The target is a helix-turn-helix transcriptional regulator from Alphaproteobacteria, possibly just one domain of the protein.

Target sequence: MSLLASQCRAARALLAWSQDDLVGASKVTKSTIANFEAGKRNPYERTLDDLRAAFEAAGVEFIGAGTASPEGGAGVRLKGGA

Starting antibody Fv: VH: QVQLQESGPGLVKPSETLSLTCTVSGGSISDGVYFWGWIRQPPGKGLEWIGSILARRRKFYNPSLKSRVTISVDTSKNQFSLKMNSMTAADTAVYYCARTEIVKRLSGGGYYGLAIDYWGQGTLVTVSS VL: QSALTQPPSVSGAPGQRVAISCTGSSAYIGSRNSVHWYQQLPRTAPKLLIYGSDERPSGVPDRFSGSQSGTSASLVITGLQPEDEADYFCQSYVTSSQQTVFGTGTKVTVL

This is the structural model for those sequences.
């Protein structure tokens, strides 16, 4: 399951994490995160997995388009999917 | 160089509330990537995780204790606290505060664990009438 | 009952090798979980001994090593020394339920 730049920004906001906090948690470089979130570069799948796993370790749940989250906390998502 | 120190009463009466505080030095409790948490150990027995807080807002609790536990943070004092209601003799234990770091598994692709990298010295809490 | 099982005790003479197992279901030890180990010397707080299944923090001697395979992890102490006499606990984190889980603990006795 890939991670979108918008999901990365939203997950950081849910945790009140800076990009530097995400560097610390994921061990992905600041430049990679910044370029990914700005839409300038799409990292390799392994790097996206590292980012997603760090967020999941911190308690963030990523929801696939069109699926329910019956035990999830408060959140927001776009209508009609990604 | 990070140091954690528990403080609070060593004796609690049955049915009352335990209140413990952990003071952090050599680091900031506002650092958003660390979990700050509590573990207990009954005398001569194993370790039991009580709960943790991440980024001063995300709280995680052991399901068996969740109904009577609250963890909170005071950033102005660089402290975090444990309250545990309805104490019984079974709650007699050494209580440790702890810092937990998200660590990457060396052999795994994109997978992480949580390791406790600093422990307080522990404080014995006895529940007795 | 604990989700992570360890032998209650192991023993060895100075200089020998001892191994401590930590076993659980795939929810607790598997391809998506790392195992950490803590040493608890008598009357002291635990300290981190191995993290990420096989990494040593600074200051931990290389005679301590960890590994993970399948639903099992192992802590090995080679060149056993009298100061290694302690309790040892494994620990994992279950991401799906956000729970920290400790093993049952193993007392190492140096003969």
């Amino acid at each position: 399951m890939s991670l979108l730049a918008s999901q990365c920004r939203a997950a950081r906001a849910l945790l009140a994490w800076s990009q530097d906090d995400l560097v610390g948690a994921s061990k992905v470089t600041k430049s990679t995160i910044a370029n990914f979130e700005a839409g300038k570069r799409n990292p390799y799948e392994r790097t996206l997995d590292d980012l997603r796993a760090a967020f999941e370790a911190a308690g963030v749940e990523f929801i696939g388009a069109g699926t329910a989250s019956p035990e999830g906390g408060a959140g927001v998502r776009l209508k009609g999917g990604a | 160089q990070v140091q954690l120190q528990e403080s609070g009463p060593g004796l609690v009466k049955p049915s009352e509330t335990l209140s413990l505080t952990c003071t952090v030095s050599g680091g900031s409790i506002s650092d958003g990537v660390y979990f700050w948490g509590w573990i207990r150990q009954p005398p001569g027995k194993g370790l039991e995780w009580i709960g943790s807080i991440l980024a001063r807002r995300r709280k995680f609790y052991n399901p068996s204790l969740k109904s009577r536990v609250t963890i909170s943070v005071d950033t102005s004092k660089n402290q975090f606290s444990l309250k545990m209601n309805s104490m019984t003799a079974a709650d007699t234990a050494v209580y440790y505060c702890a810092r937990t770091e998200i660590v990457k598994r060396l052999s795994g692709g994109g997978y992480y664990g949580l390791a406790i990298d600093y422990w307080g010295q522990g404080t014995l809490v006895t529940v007795s009438s | 009952q604990s989700a992570l099982t360890q032998p209650p005790s192991v023993s060895g003479a100075p200089g020998q090798r001892v191994a401590i197992s930590c076993t659980g279901s795939s929810a607790y030890i598997g391809s998506r979980n790392s195992v950490h180990w803590y040493q608890q010397l008598p009357r002291t707080a635990p300290k981190l001994l191995i993290y990420g299944s096989d990494e040593r923090p600074s200051g931990v001697p290389d005679r301590f090593s960890g590994s993970q395979s399948g639903t099992s992890a192992s802590l090995v102490i080679t060149g056993l020394q009298p100061e290694d006499e302690a309790d040892y606990f494994c620990q994992s984190y279950v991401t799906s339920s956000q729970q920290t889980v400790f093993g049952t603990g193993t007392k190492v006795t140096v003969l």

The site spans the helical stretches D21–S26 and R46–A58 and nearby loop residues such as W17 and K27, mixing small alanines with charged side chains. Numbering is sequential along each chain. Binder residues are marked VH or VL, and unmarked residues are the target's. Nothing was measured: all structures and outcomes are computed predictions. Each step is compared with the parent sequence, the best design up to that point.

Step 1 combines VH F35N and VH Y112W. The phenylalanine grazes A57 and A58, while the tyrosine lies against S26, A53 and A54 and hydrogen bonds to the S26 backbone. The calculation strongly disfavors the pair and gives no reliable pose. Tryptophan may be too bulky, or the phenylalanine ring may be needed.

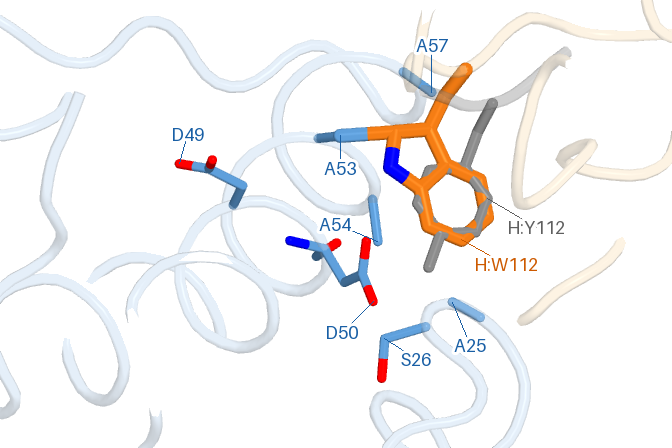
VH Y112W near S26, A53 and A54, with the old side chain gray, the new one orange and target residues blue. Only one of the repeated predictions is pictured each time, with dashes for its possible hydrogen bonds; some don't hold up in repeat predictions, and the text doesn't count them.

Step 2 makes VH V33I, at a residue touching D21, and VH G109P, at one brushing R46. Computed binding goes up, and both enter the parent sequence. The isoleucine covers W17, D21, G24 and A25, while the proline makes no stable contact. VH K104 now rests on K27 and is no longer near the like-charged R46. A better-filled surface and a stiffer CDR-H3 could both contribute.

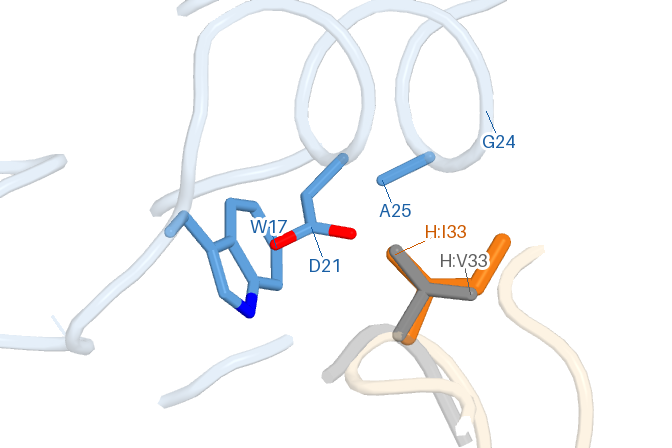
VH V33I with W17, D21, G24 and A25.

Step 3 introduces VH G32P and VH Y112M. The glycine backbone hydrogen bonds to W17, and the tyrosine now sits on A53 and A57. The changes are predicted to stabilize the complex and are kept. Proline retains the bond and packs against W17 and D21, methionine spans A53, A54 and A57, and VL S96 gains a backbone bond to K79. A flexible nonpolar chain plausibly suits the alanines, though neither change is tested alone.

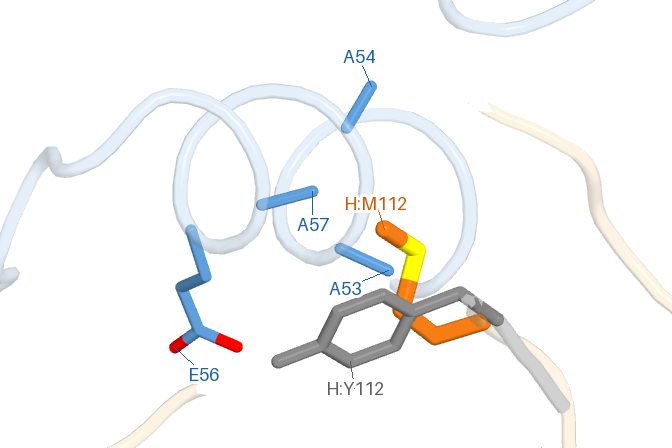
VH Y112M with A53, A54 and A57.

In step 4, VH L106E replaces a residue whose backbone bonds to R46, and VL Q98N shortens one skimming E56, A57, G59 and K79. The predicted effect is neutral, so the parent sequence stays. Asparagine hydrogen bonds to K79, but glutamate hardly reaches R46, perhaps trading one bond for another.

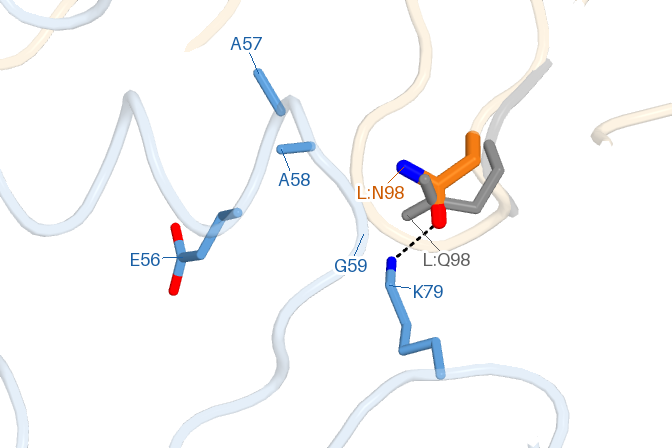
VL Q98N near E56, G59 and K79.

Step 5 tries VH A55N and VH Y111S, where neither old residue has a lasting target contact. The pair is predicted to be beneficial and joins the parent sequence. Asparagine hydrogen bonds to the L15 backbone, and serine just reaches A53. VH P109 also settles on R46, and the VH G110 backbone bonds to D50. The gain may come from the new CDR-H2 bond, a better-seated CDR-H3, or both.

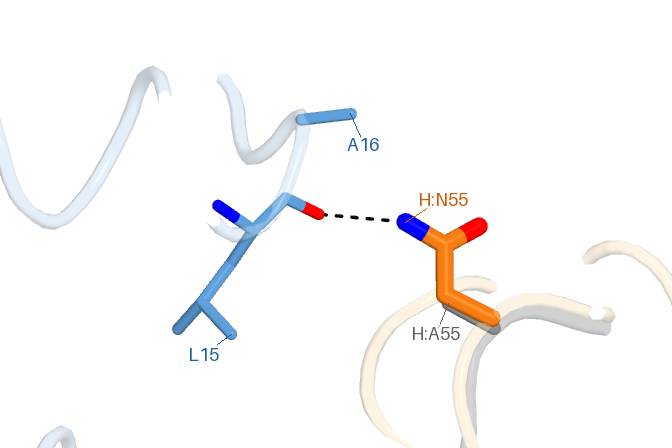
VH A55N beside L15 and A16.

Step 6 pairs VH R57G, at a position now without steady contact, with VH G110D, at the glycine bonded to D50. Computed binding goes down sharply. The aspartate forms a salt bridge with R46 but lies near D49 and D50, and VH P109 leaves R46. Repulsion in this arrangement may contribute, as may a CDR-H2 loosened by the new glycine.

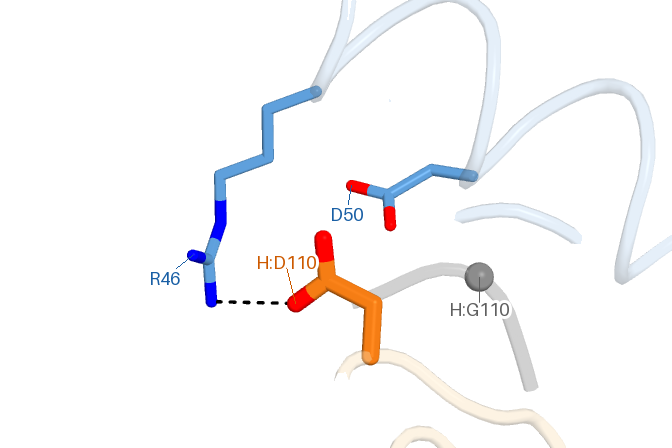
VH G110D with R46 and D50, the old binder overlaid on the new pose.

Step 7 makes VH N55D and VH L114S. The asparagine bonds to the L15 backbone, and the leucine lightly contacts A57. The result is predicted to be highly deleterious, with no dependable pose. Aspartate cannot donate a side-chain hydrogen bond to a backbone carbonyl, and serine removes nonpolar bulk that may support CDR-H3.

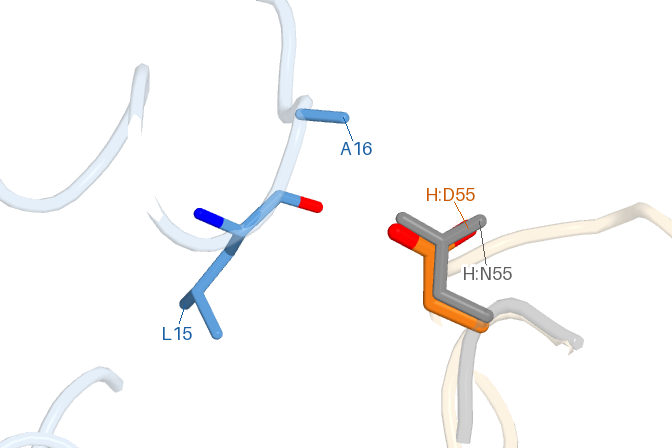
VH N55D near L15 and A16, with the variant placed on the earlier pose.

Step 8 tests VH R58V and VL T95K. The arginine leans on L78, while the threonine touches E56 and bonds through its backbone to K79. Both are predicted to be tolerated, without a gain, and are not kept. Valine still meets L78, and lysine keeps the backbone bond but loses E56. New CDR-H2 contacts with A16 and G59 may offset the loss of the salt bridge between VH E101 and K27.

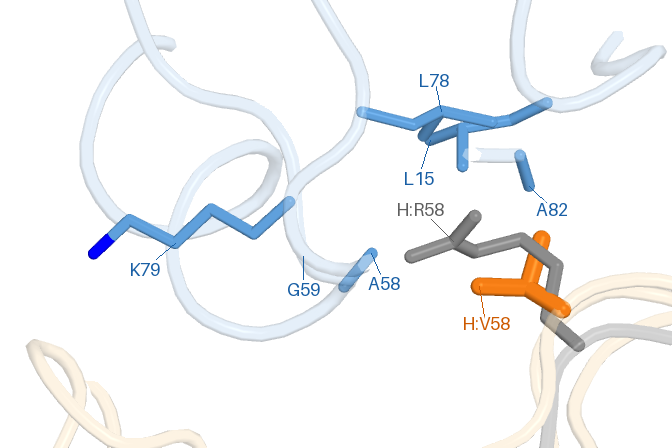
VH R58V near L15, L78 and K79.

Step 9 combines VH L114Y, at the leucine grazing A57, with VL S96R, at the serine whose backbone bonds to K79. The pair is predicted to destabilize the complex greatly. Tyrosine packs on A57 and bonds to the A53 backbone, and arginine keeps the K79 bond. However, VH I102 slips from W17 and A57 to A25, and VH P109 loses R46. The larger ring may displace CDR-H3.

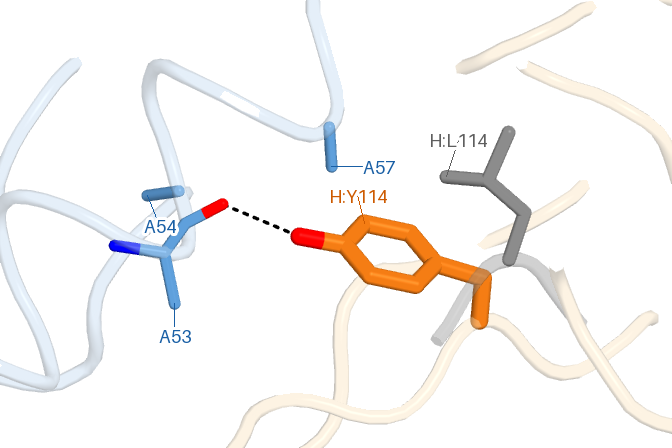
VH L114Y with A53, A54 and A57.

Step 10 introduces VH I102E and VL T95R, replacing residues that contact W17 and A57, and E56 and K79, respectively. The calculation heavily disfavors them, leaving the pose uncertain. Since lysine is tolerated at VL 95, the likelier cause is a carboxylate forced onto a nonpolar patch.

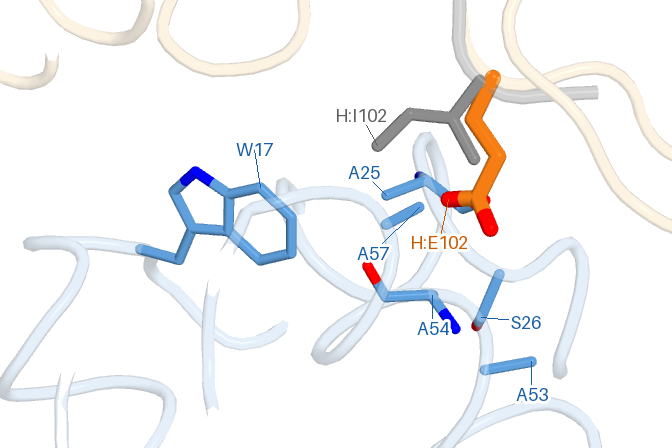
VH I102E near W17, A25 and A57, with the variant placed on the earlier pose.

Step 11 makes VH P32G, undoing the proline against W17 and D21, and VH R58L, at the arginine on L78. Computed binding is essentially unchanged, and the parent sequence stands. Glycine keeps the backbone bond to W17, while leucine only skims L15, L78 and A82. The proline's extra packing therefore seems dispensable, which hints that VH Y112M mattered more in step 3.

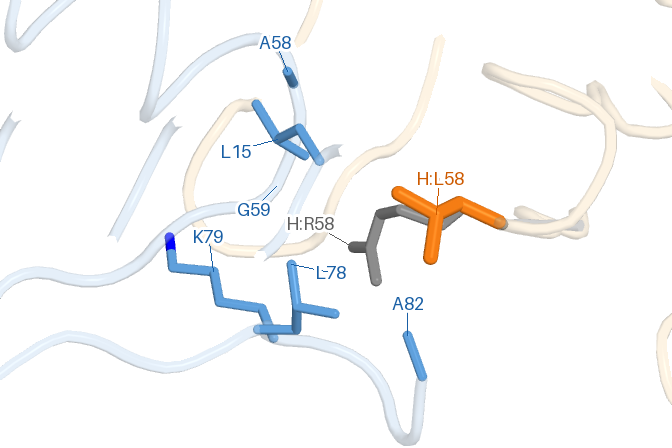
VH R58L near L15, L78 and A82.

Step 12 tries VH F35Y, at the ring brushing A57 and A58, and VH I102L, at the residue lying on W17 and A57. The pair is predicted to be very damaging. Tyrosine bonds to the A57 backbone and leucine adds A25, but the pose shifts and VH P109 and VH G110 lose R46 and D50. These small changes in shape may unseat CDR-H3.

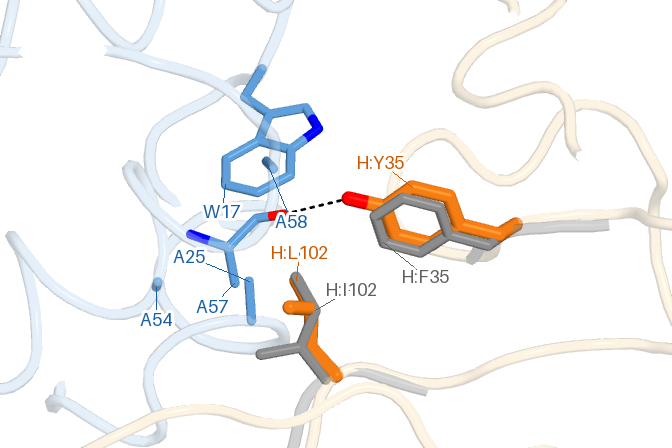
VH I102L and VH F35Y with W17, A25, A57 and A58.

Step 13 pairs VH F35Y, again beside A57 and A58, with VH P32V, at the proline on W17 and D21. Computed binding falls steeply. Valine preserves the proline's contacts and tyrosine again bonds to A57, while VL S96 loses its bond to K79. The contacts explain little, but the recurrence casts suspicion on the added hydroxyl.

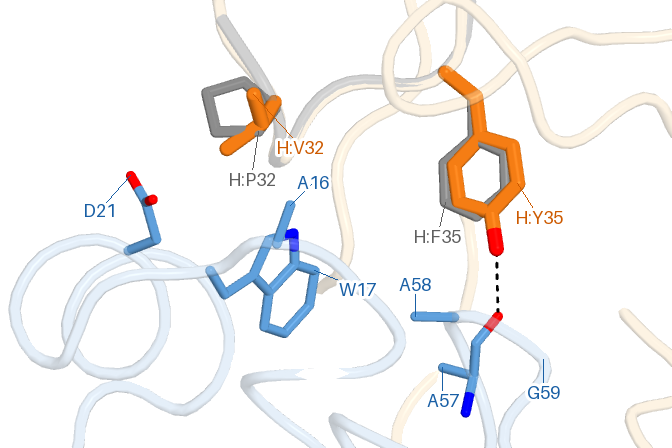
VH P32V and VH F35Y with W17, D21 and A57.

Step 14 makes VH P109Y and VH G110D, at the residues engaging R46 and D50, respectively. The prediction is neutral, and neither is adopted. Tyrosine makes no stable contact, and aspartate merely brushes A53. VH R105 now engages R46 and D49 and takes over the D50 salt bridge from VH K104. The loop apparently can rearrange to accommodate aspartate, so that change alone need not explain step 6.

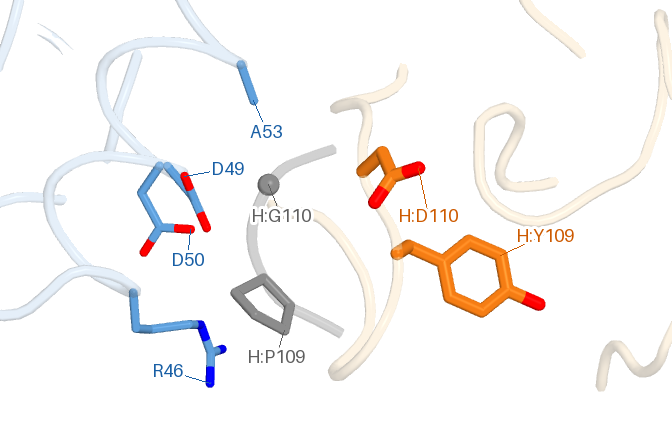
VH G110D and VH P109Y near R46, D49, D50 and A53.

Step 15 combines VH L114Y, at the leucine near A57, with VL R32Y, at an arginine salt-bridged to E56. The changes are predicted to be severely deleterious, and no trustworthy pose emerges. Losing the charge pair could hurt, but the same VH change also appears in step 9, so the cause is unresolved.

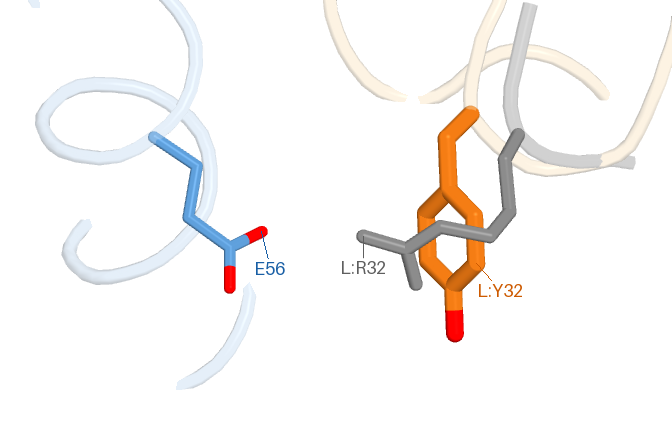
VL R32Y beside E56, with the variant placed on the earlier pose.

Step 16 tests VH I102L and VH M112N. The isoleucine covers W17 and A57, and the methionine lies across S26, D50, A53 and A54. The calculation disfavors this by a wide margin. Leucine trades W17 for A25, asparagine touches only A53, and VH P109 and VH G110 lose their partners. A short polar side chain probably covers the alanines poorly, and leucine again accompanies a disturbed loop.

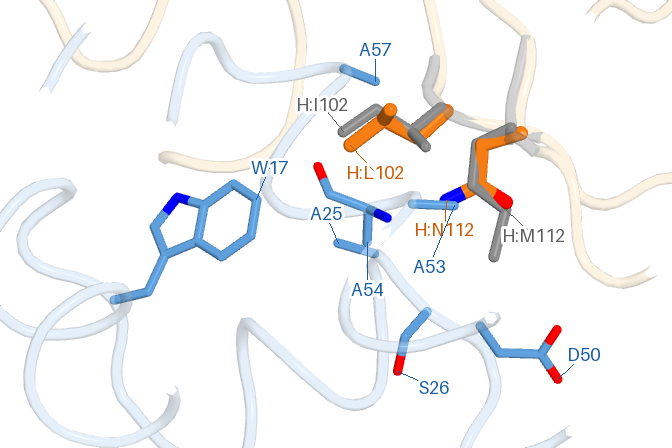
VH I102L and VH M112N with W17, A25, A53, A54 and A57.

Step 17 makes VH I33Q and VH F60L. The isoleucine packs against W17, D21, G24 and A25, while the phenylalanine only grazes A58. Computed binding drops greatly, without a credible pose. A polar amide may suit the isoleucine's patch badly, though the lost ring could also matter.

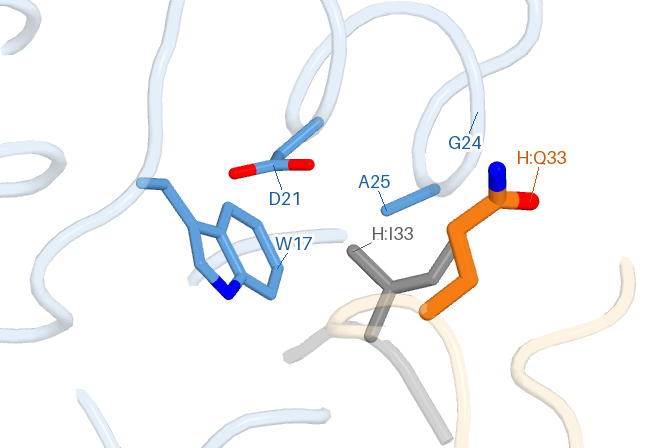
VH I33Q near W17, D21, G24 and A25, with neighbouring target side chains shown.

The best design comes from step 5 and carries VH G32P, V33I, A55N, G109P, Y111S and Y112M. It is predicted to bind far better than the start, with a confidently modelled interface.

Final sequence: VH: QVQLQESGPGLVKPSETLSLTCTVSGGSISDPIYFWGWIRQPPGKGLEWIGSILNRRRKFYNPSLKSRVTISVDTSKNQFSLKMNSMTAADTAVYYCARTEIVKRLSGPGSMGLAIDYWGQGTLVTVSS VL: QSALTQPPSVSGAPGQRVAISCTGSSAYIGSRNSVHWYQQLPRTAPKLLIYGSDERPSGVPDRFSGSQSGTSASLVITGLQPEDEADYFCQSYVTSSQQTVFGTGTKVTVL

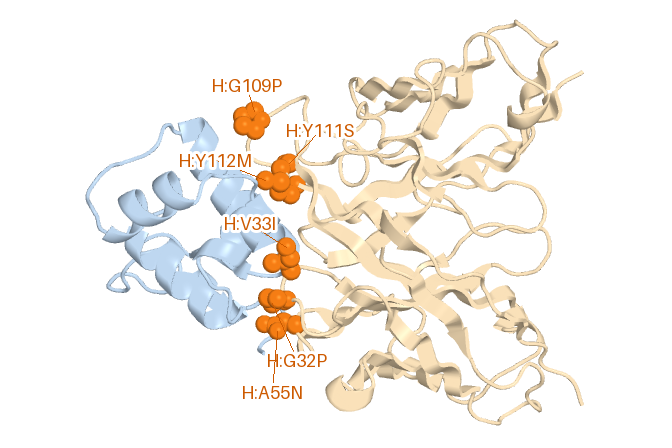
The final complex, with the target pale blue, the binder pale orange and side chains that differ from the start as orange spheres.

With the caveat that changes were always made in pairs, the predictions favor well-fitted nonpolar side chains on W17 and the alanines: isoleucine at VH 33 and VH 102, and methionine at VH 112. Around them they favor a hydrogen-bond donor at VH 55 for the L15 backbone and a CDR-H3 seated against R46 and D50. The best design also pairs VH E101 with K27, VH K104 with D50 and VL R32 with E56, and VL Y93 bonds to the A57 backbone. VH 58 and VL 95 appear more permissive.

The predictions argue against polar or charged replacements at VH 33, 102 and 112, against even leucine at VH 102, and against altering VH F35 or VH L114, lightly as those two touch the target. An added hydrogen bond seems to be worth little when it costs the packing of CDR-H3.